Engineer: What surface does this 64-residue minibinder cover on the IclR-ED domain of YiaJ, a DNA-binding transcriptional repressor from Escherichia coli?

Target: IIHIAAPHLEALNIATGETINFSSREDDHAILIYKLEPTTGMLRTRAYIGQHMPLYCSAMGKIYMAFGHPDYVKSYWESHQHEIQPLTRNTITELPAMFDELAHIRESGAAMDREENELGVSCIAVPVFDIHGRVPYAVSISLSTSRLKQVGEKNLLKPLRETAQAISNELGF

Starting binder: MKYDIAKSAAKGEVAFVYPFKNKKGEDMFHWNVFYKDKDGKPQEKNGKVPTKEEAYKKADEVLS

Predicted complex (target, then binder):
């Protein structure tokens, strides 16, 4: 999968100048499997390849929850309730609020991490679909919240969706 | 994609319609429904159709 996705992700990195992340879903975590550092953006994130990321506090994690069976979201909350922490004042820690957030994500087709994991950092993520219509991967852009305001969400979202669509097409979607 | 409601998710029932372009560059719509069968077991149906209206109709048929 990385061999297939990498050329598209590299083009996105060049086009936006921002950090690009590519993850896979593994049970109750997202695993970062490819990362490209910013070319013109100044923010270097702490995420590293092989990192297991909780689903509730990341844009890519919310993609997996939004485009998967809602019973798995319920199970995730039941199983990990003690680990769900208000990492920032923006972290969504309550299941009903998360269901509302996931509904908006399904409606728009994209997830936002609005300083929910780390103050000053925002992420935008979109799903990658396989031949069966499932979402085994996600792509995200990470950047400072101030830079996001300067660039504009729409200017990042358009190439991000195009990149994810190209990868999905290669997977048979 | 306006028919998904948070209370429906709590019952294990959500649907979505996701626009995409196929390999020919044509606009298409992926519809997907998550639900539970009569035994309470998680289930899923999905497909691809050329219009948003057809996608919503397909999803509604599964949930009706």
């Amino acid at each position: 999968i990385i061999h297939i996705a990498a050329p598209h992700l590299e083009a996105l990195n060049i086009a936006t100048g921002e950090t690009i992340n590519f993850s896979s879903r593994e049970d109750d975590h997202a695993i970062l499997i490819y990362k490209l550092e910013p070319t013109t953006g100044m923010l270097r994130t702490r995420a590293y390849i092989g990192q297991h990321m909780p689903l509730y506090c990341s844009a890519m994690g919310k993609i997996y929850m939004a485009f998967g069976h809602p019973d798995y979201v319920k199970s995730y909350w039941e199983s990990h309730q003690h680990e769900i922490q208000p990492l920032t004042r923006n972290t969504i820690t309550e299941l009903p609020a998360m269901f509302d957030e996931l509904a908006h994500i399904r409606e728009s087709g994209a997830a936002m991490d609005r300083e929910e994991n780390e103050l000053g950092v925002s992420c935008i993520a979109v799903p990658v679909f396989d031949i069966h219509g499932r979402v085994p991967y996600a792509v995200s852009i990470s950047l400072s919240t101030s830079r996001l305001k300067q660039v504009g969400e729409k200017n990042l979202l358009k190439p991000l969706r195009e990149t994810a669509q190209a990868i999905s097409n290669e997977l048979g979607f | 994609m306006k028919y998904d409601i948070a209370k429906s998710a709590a019952k294990g029932e959500v649907a979505f319609v996701y626009p995409f372009k196929n390999k020919k560059g044509e606009d298409m719509f992926h519809w997907n429904v998550f639900y539970k069968d009569k035994d309470g077991k998680p289930q899923e149906k999905n497909g691809k159709v050329p219009t948003k209206e057809e996608a919503y109709k397909k999803a509604d048929e599964v949930l009706s």

Analyst: It covers an aromatic patch formed by the target's F67, F129 and F173, along with polar residues such as H69, D71 and R106. All structures and binding effects here come from computation rather than measurement. Each step edits the baseline, the best binder so far.

Engineer: The first step is F16E, K21H and P42L. Binder F16 rests on target F67, R106 and F129, K21 hydrogen-bonds through its backbone to target Q165, and P42 meets target H69. Would the binder bind better or worse?

Analyst: Far worse, in the prediction. No reliable pose emerges. Putting a charge on the aromatic patch is a plausible cause, though the edits aren't separated.

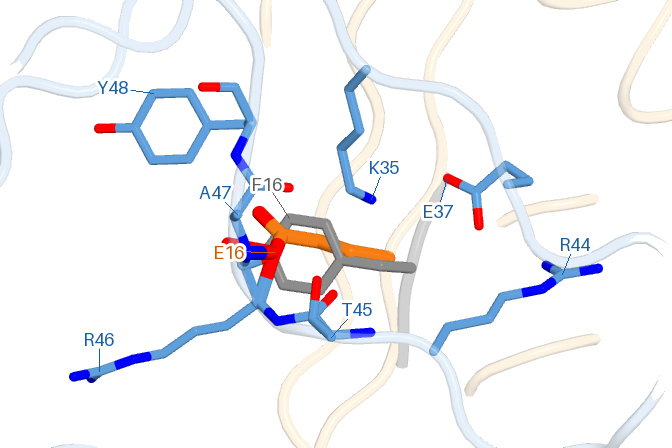
F16E, with the old binder laid onto the new pose, shows the old side chain in gray, the new in orange, and target residues including R44, R46 and Y48 in blue. Dashes in these pictures mark polar contacts in a single prediction; the text follows the consensus of the predictions, so the two can differ.

Engineer: Binder A9 touches target F99, and H30 touches target F129, G133 and F173. How's predicted binding affected by A9V and H30K?

Analyst: Negatively. V9 has no stable contact, while K30 keeps both phenylalanines and hydrogen-bonds to the target's G133 backbone. Binder F16 loses target F129, so poorer nonpolar packing may be responsible.

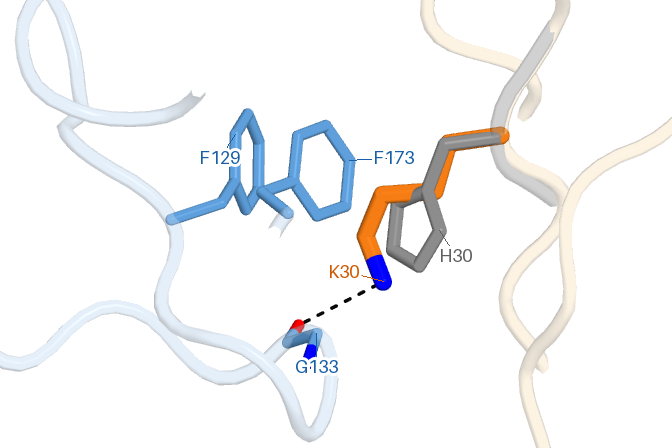
H30K is shown with target F129, G133 and F173.

Engineer: Binder F20 shares target F173 with H30. Estimate whether F20N with H30V improves, impairs or maintains binding.

Analyst: Likely impairs, severely. Both new residues reach F173, but the pose moves, and binder positions 16 and 30 lose target F129. The smaller side chains may cover the patch poorly.

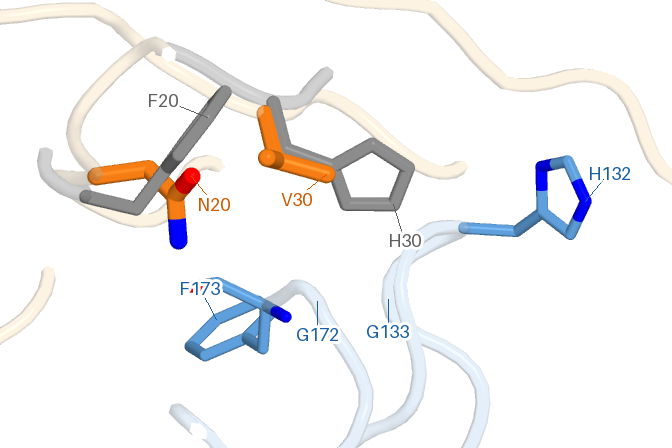
H30V and F20N appear near target H132, G133 and F173, with the old binder laid onto the new pose.

Engineer: Binder A9 sits against target F99, and N32 grazes target G133. Is binding lower or higher after A9N and N32S?

Analyst: Much lower, as modelled. The binder finds no dependable placement, so contacts can't tell us which edit matters or why.

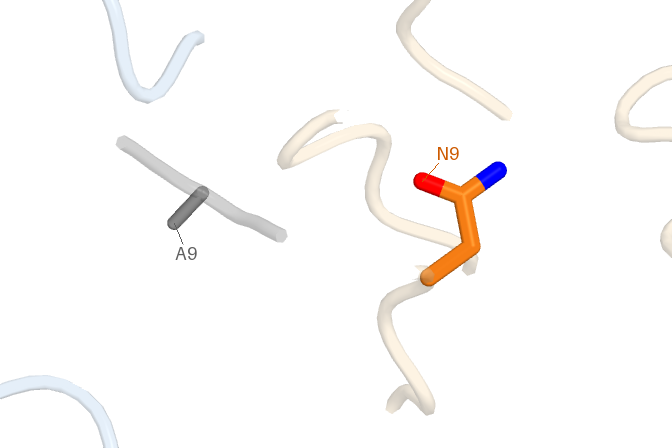
A9N is shown with the old binder laid onto the new pose.

Engineer: Next come A10E, H30L and F34Y. Binder A10's backbone bonds to target K74, H30 lies on the aromatic patch, and F34 covers target F67 through P70. Better or worse?

Analyst: Neither, predicted binding is similar. E10 adds target F99, L30 keeps target F129 and F173, and Y34 hydrogen-bonds to the target backbone at F67 and G68. Losses elsewhere may offset the gains. The starting design remains the baseline.

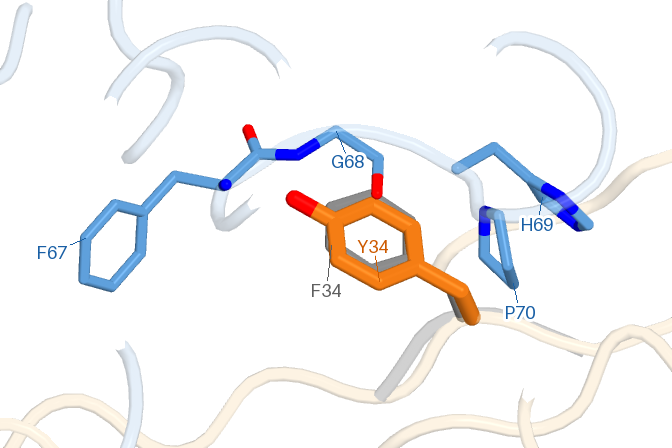
F34Y is shown with target F67, G68, H69 and P70.

Engineer: Binder Y18, on the first strand, contacts target F67, G109, P127 and F129 and hydrogen-bonds to G109's backbone. K48 touches target F173. How's binding affected by Y18I and K48V?

Analyst: Negatively, in the prediction. The pose shifts, I18 reaches only target F129 and F173, and V48 has no lasting contact. Losing tyrosine's broad ring and hydroxyl probably contributes.

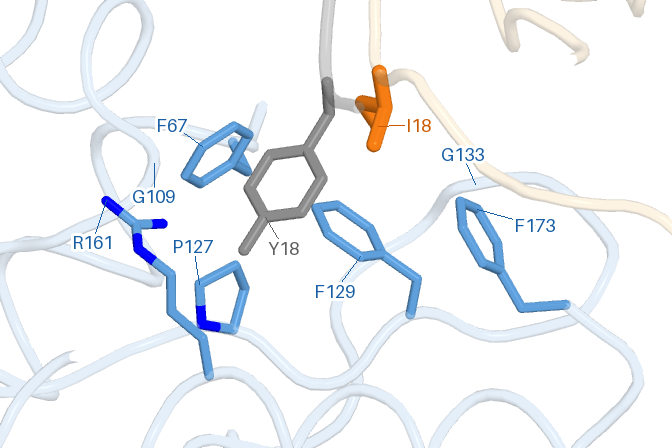
Y18I is shown with target residues including F67, G109, P127 and F129.

Engineer: Binder D4, in a loop, forms a salt bridge with target R106, while H30 spans target F129, G133 and F173. What's your estimate for D4Q with H30I?

Analyst: It likely impairs binding greatly. Q4 loses R106, I30 keeps only F173, and the binder shifts. Isoleucine, like valine, branches near the backbone and may fit here less well than leucine, though none of them is changed alone.

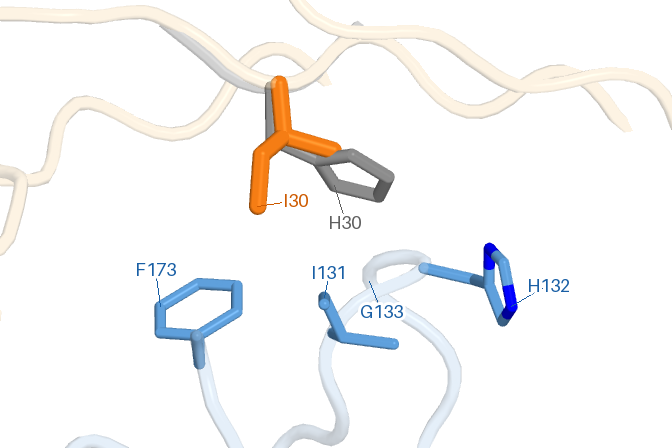
H30I appears near target H132, G133 and F173, with the old binder laid onto the new pose.

Engineer: At that same second-strand site, is binding lower or higher after H30F alone?

Analyst: Slightly higher, as computed, and this becomes the baseline. F30 retains target F129, G133 and F173. A nonpolar ring probably suits the two phenylalanines better than the more polar histidine does.

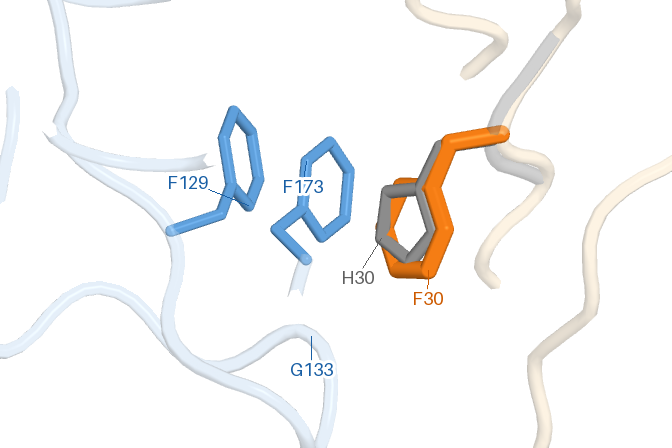
H30F is shown with target F129, G133 and F173.

Engineer: Binder V14 lies against target P70 and R106, and F20 against target F173. Would it bind better or worse after V14E and F20Y?

Analyst: Worse, the prediction says. Yet the old contacts survive, E14 gains a salt bridge to R106, and Y20 reaches target Q165. Stripping water from the new polar groups may cost more than those contacts repay.

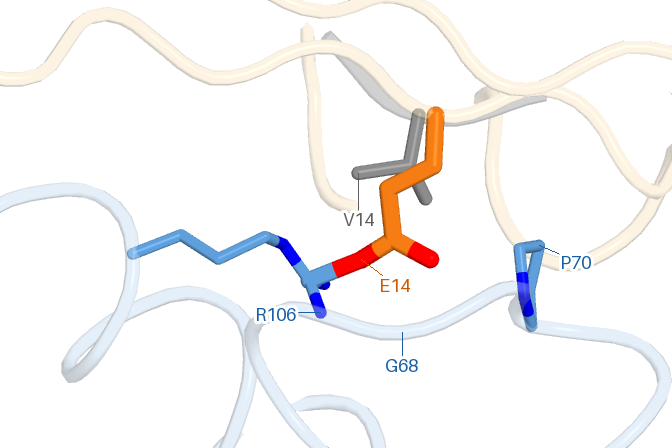
V14E is shown with target G68, P70 and R106.

Engineer: Binder P42, on the third strand, touches target H69. How's binding affected by P42K?

Analyst: Negatively, though the predicted drop is slight. K42 keeps H69 and adds target D71. Lysine near aspartate looks favorable, so the contacts don't explain this.

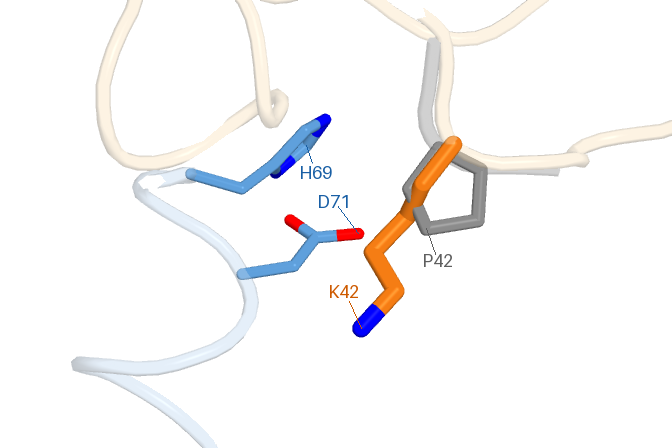
P42K is shown with target H69 and D71.

Engineer: Now take D4N, K11E and P42K. In this baseline, binder D4 and K11 have no consistent partner, and P42 meets target H69. Does that improve, impair or maintain binding?

Analyst: Likely maintains, so the baseline stays. N4 hydrogen-bonds to the target's A103 backbone and touches R106, E11 grazes target D71, and K42 contacts target H69, D71 and Y72. Small gains and costs may cancel.

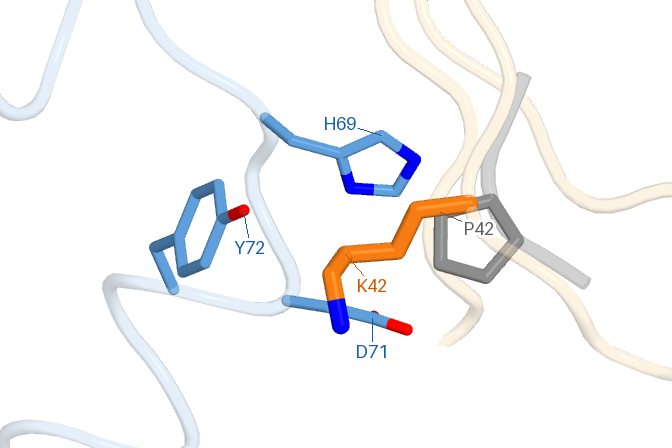
P42K is shown with target H69, D71 and Y72.

Engineer: Binder A9 contacts target F99, V14 target P70 and R106, and F16 target F67, R106 and F129. Is binding lower or higher after A9F, V14Y and F16E?

Analyst: It's predicted to be far lower, with no trustworthy pose. Both steps containing F16E end this way, which suggests the patch tolerates that charge poorly. The two bulkier residues could also crowd the interface.

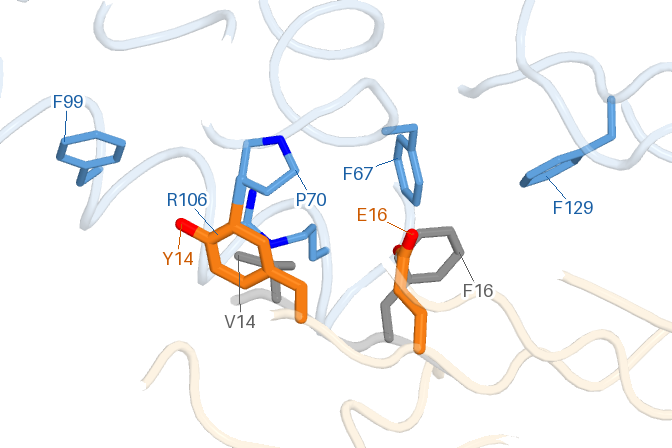
V14Y and F16E are shown with target F67, P70, F99, R106 and F129.

Engineer: Binder G12, in a loop, skims target H69 through D71, K23 touches target N169, and K48 target F173. Better or worse after G12F, K23T and K48M?

Analyst: Worse, as modelled. F12 lies on target P70, D71 and K74, and the other two keep their partners, but binder A9 loses target F99. The loop may need glycine's flexibility, or the lysines' charges may matter.

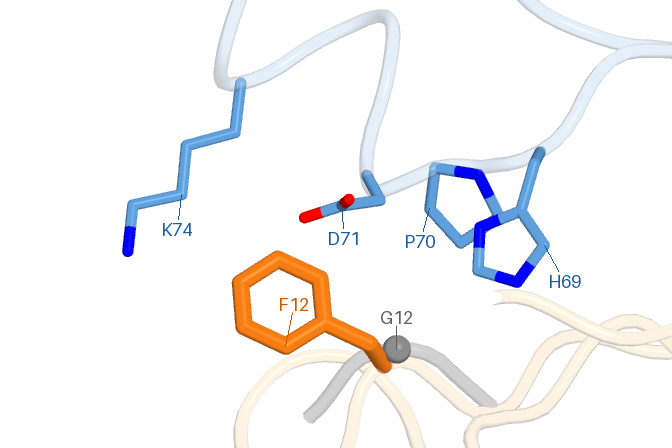
G12F is shown with target H69, P70, D71 and K74.

Engineer: Binder F34, on the second strand, covers target F67 through P70. How's predicted binding affected by F34Y alone?

Analyst: It isn't, really, and the edit isn't kept. Y34 preserves the packing and hydrogen-bonds to the target backbone at F67 and G68. Those bonds may merely replace ones made with water.

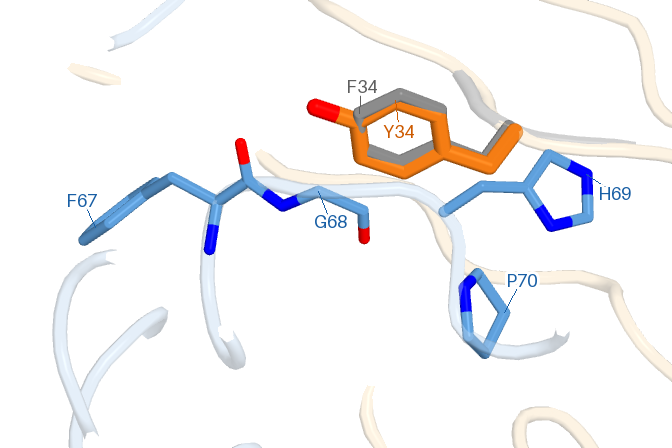
F34Y appears beside target F67, G68, H69 and P70.

Engineer: In the binder's opening loop, Y3 has no regular contact and I5 rests on target A103. Estimate the effect of Y3F with I5G.

Analyst: It likely improves binding slightly, and both edits join the baseline. F3 still lacks a stable partner, G5 only brushes A103, and binder K21's backbone gains a hydrogen bond to target N169. The loop may settle more easily, but the local contacts offer no clear explanation.

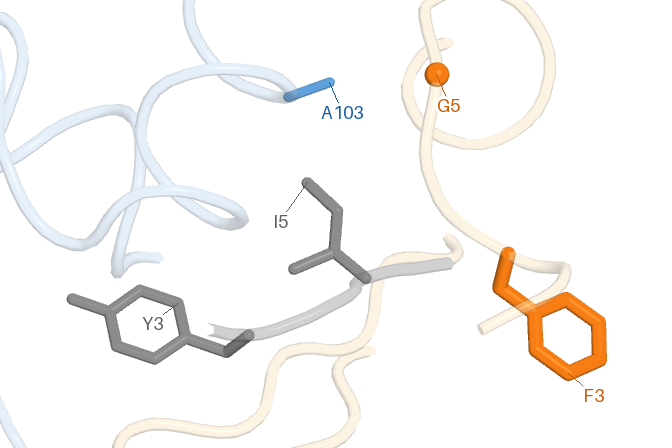
Y3F and I5G appear with target A103, with the old binder laid onto the new pose.

Engineer: Binder D4 now forms a salt bridge with target R106, G5 brushes target A103, and P42 touches target H69. Is binding lower or higher after D4N, G5T and P42K?

Analyst: Higher, in the prediction, and all three are kept. N4 lies against target A103 and R106, hydrogen-bonding to A103's backbone and to R106. T5 grazes both, and K42 adds target D71. N4 may anchor the loop, but D4N and P42K give no gain in the earlier step with K11E, so the benefit seems to depend on the accompanying residues.

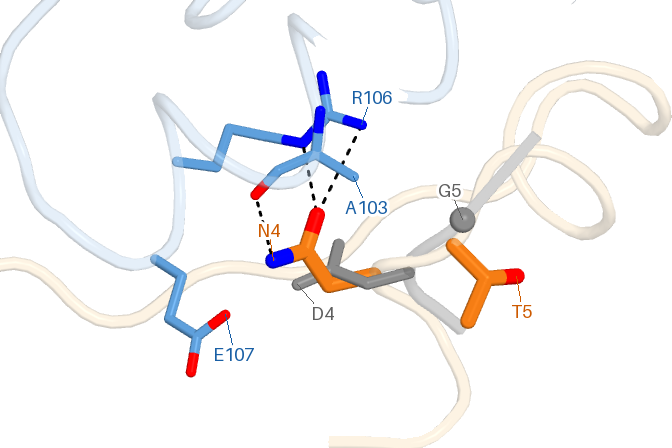
D4N and G5T are shown with target A103, R106 and E107.

Engineer: Which design is best overall?

Analyst: That one, carrying Y3F, D4N, I5T, H30F and P42K relative to the start. It is predicted to bind far better than the starting design, with a confidently modelled interface.

Final binder: MKFNTAKSAAKGEVAFVYPFKNKKGEDMFFWNVFYKDKDGKKQEKNGKVPTKEEAYKKADEVLS

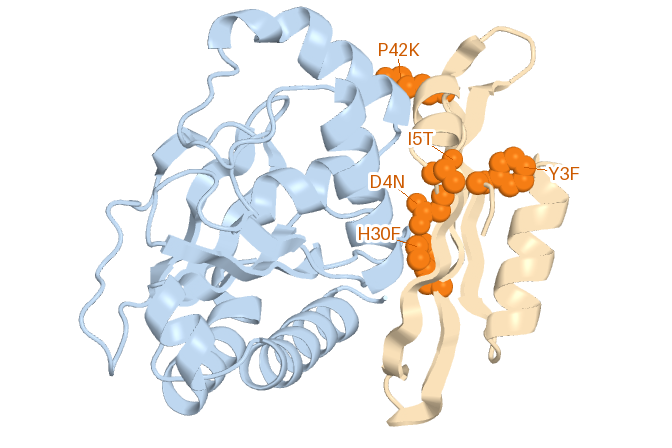
The final complex shows the target in pale blue and the binder in pale orange, with side chains that differ from the start as orange spheres.

Engineer: What does this target want from a binder?

Analyst: The predictions favor aromatic rings at binder positions 16, 18, 20 and 30, covering target F67, F129 and F173. Phenylalanine at 30 is the only gain traced to a single edit. At binder position 34, phenylalanine and tyrosine serve about equally against target F67 through P70.

Around that core, combined edits suggest keeping binder A9, G12 and V14 small and uncharged. The favored opening loop has F3, T5 and a hydrogen-bonding N4 beside target A103 and R106, while binder K42 is favored only as part of that combination.

The predictions argue against glutamate at binder positions 14 or 16, valine, isoleucine or lysine at 30, and removing the rings at 18 or 20, though each of those comes with other edits. An extra hydrogen bond or salt bridge doesn't by itself ensure better predicted binding.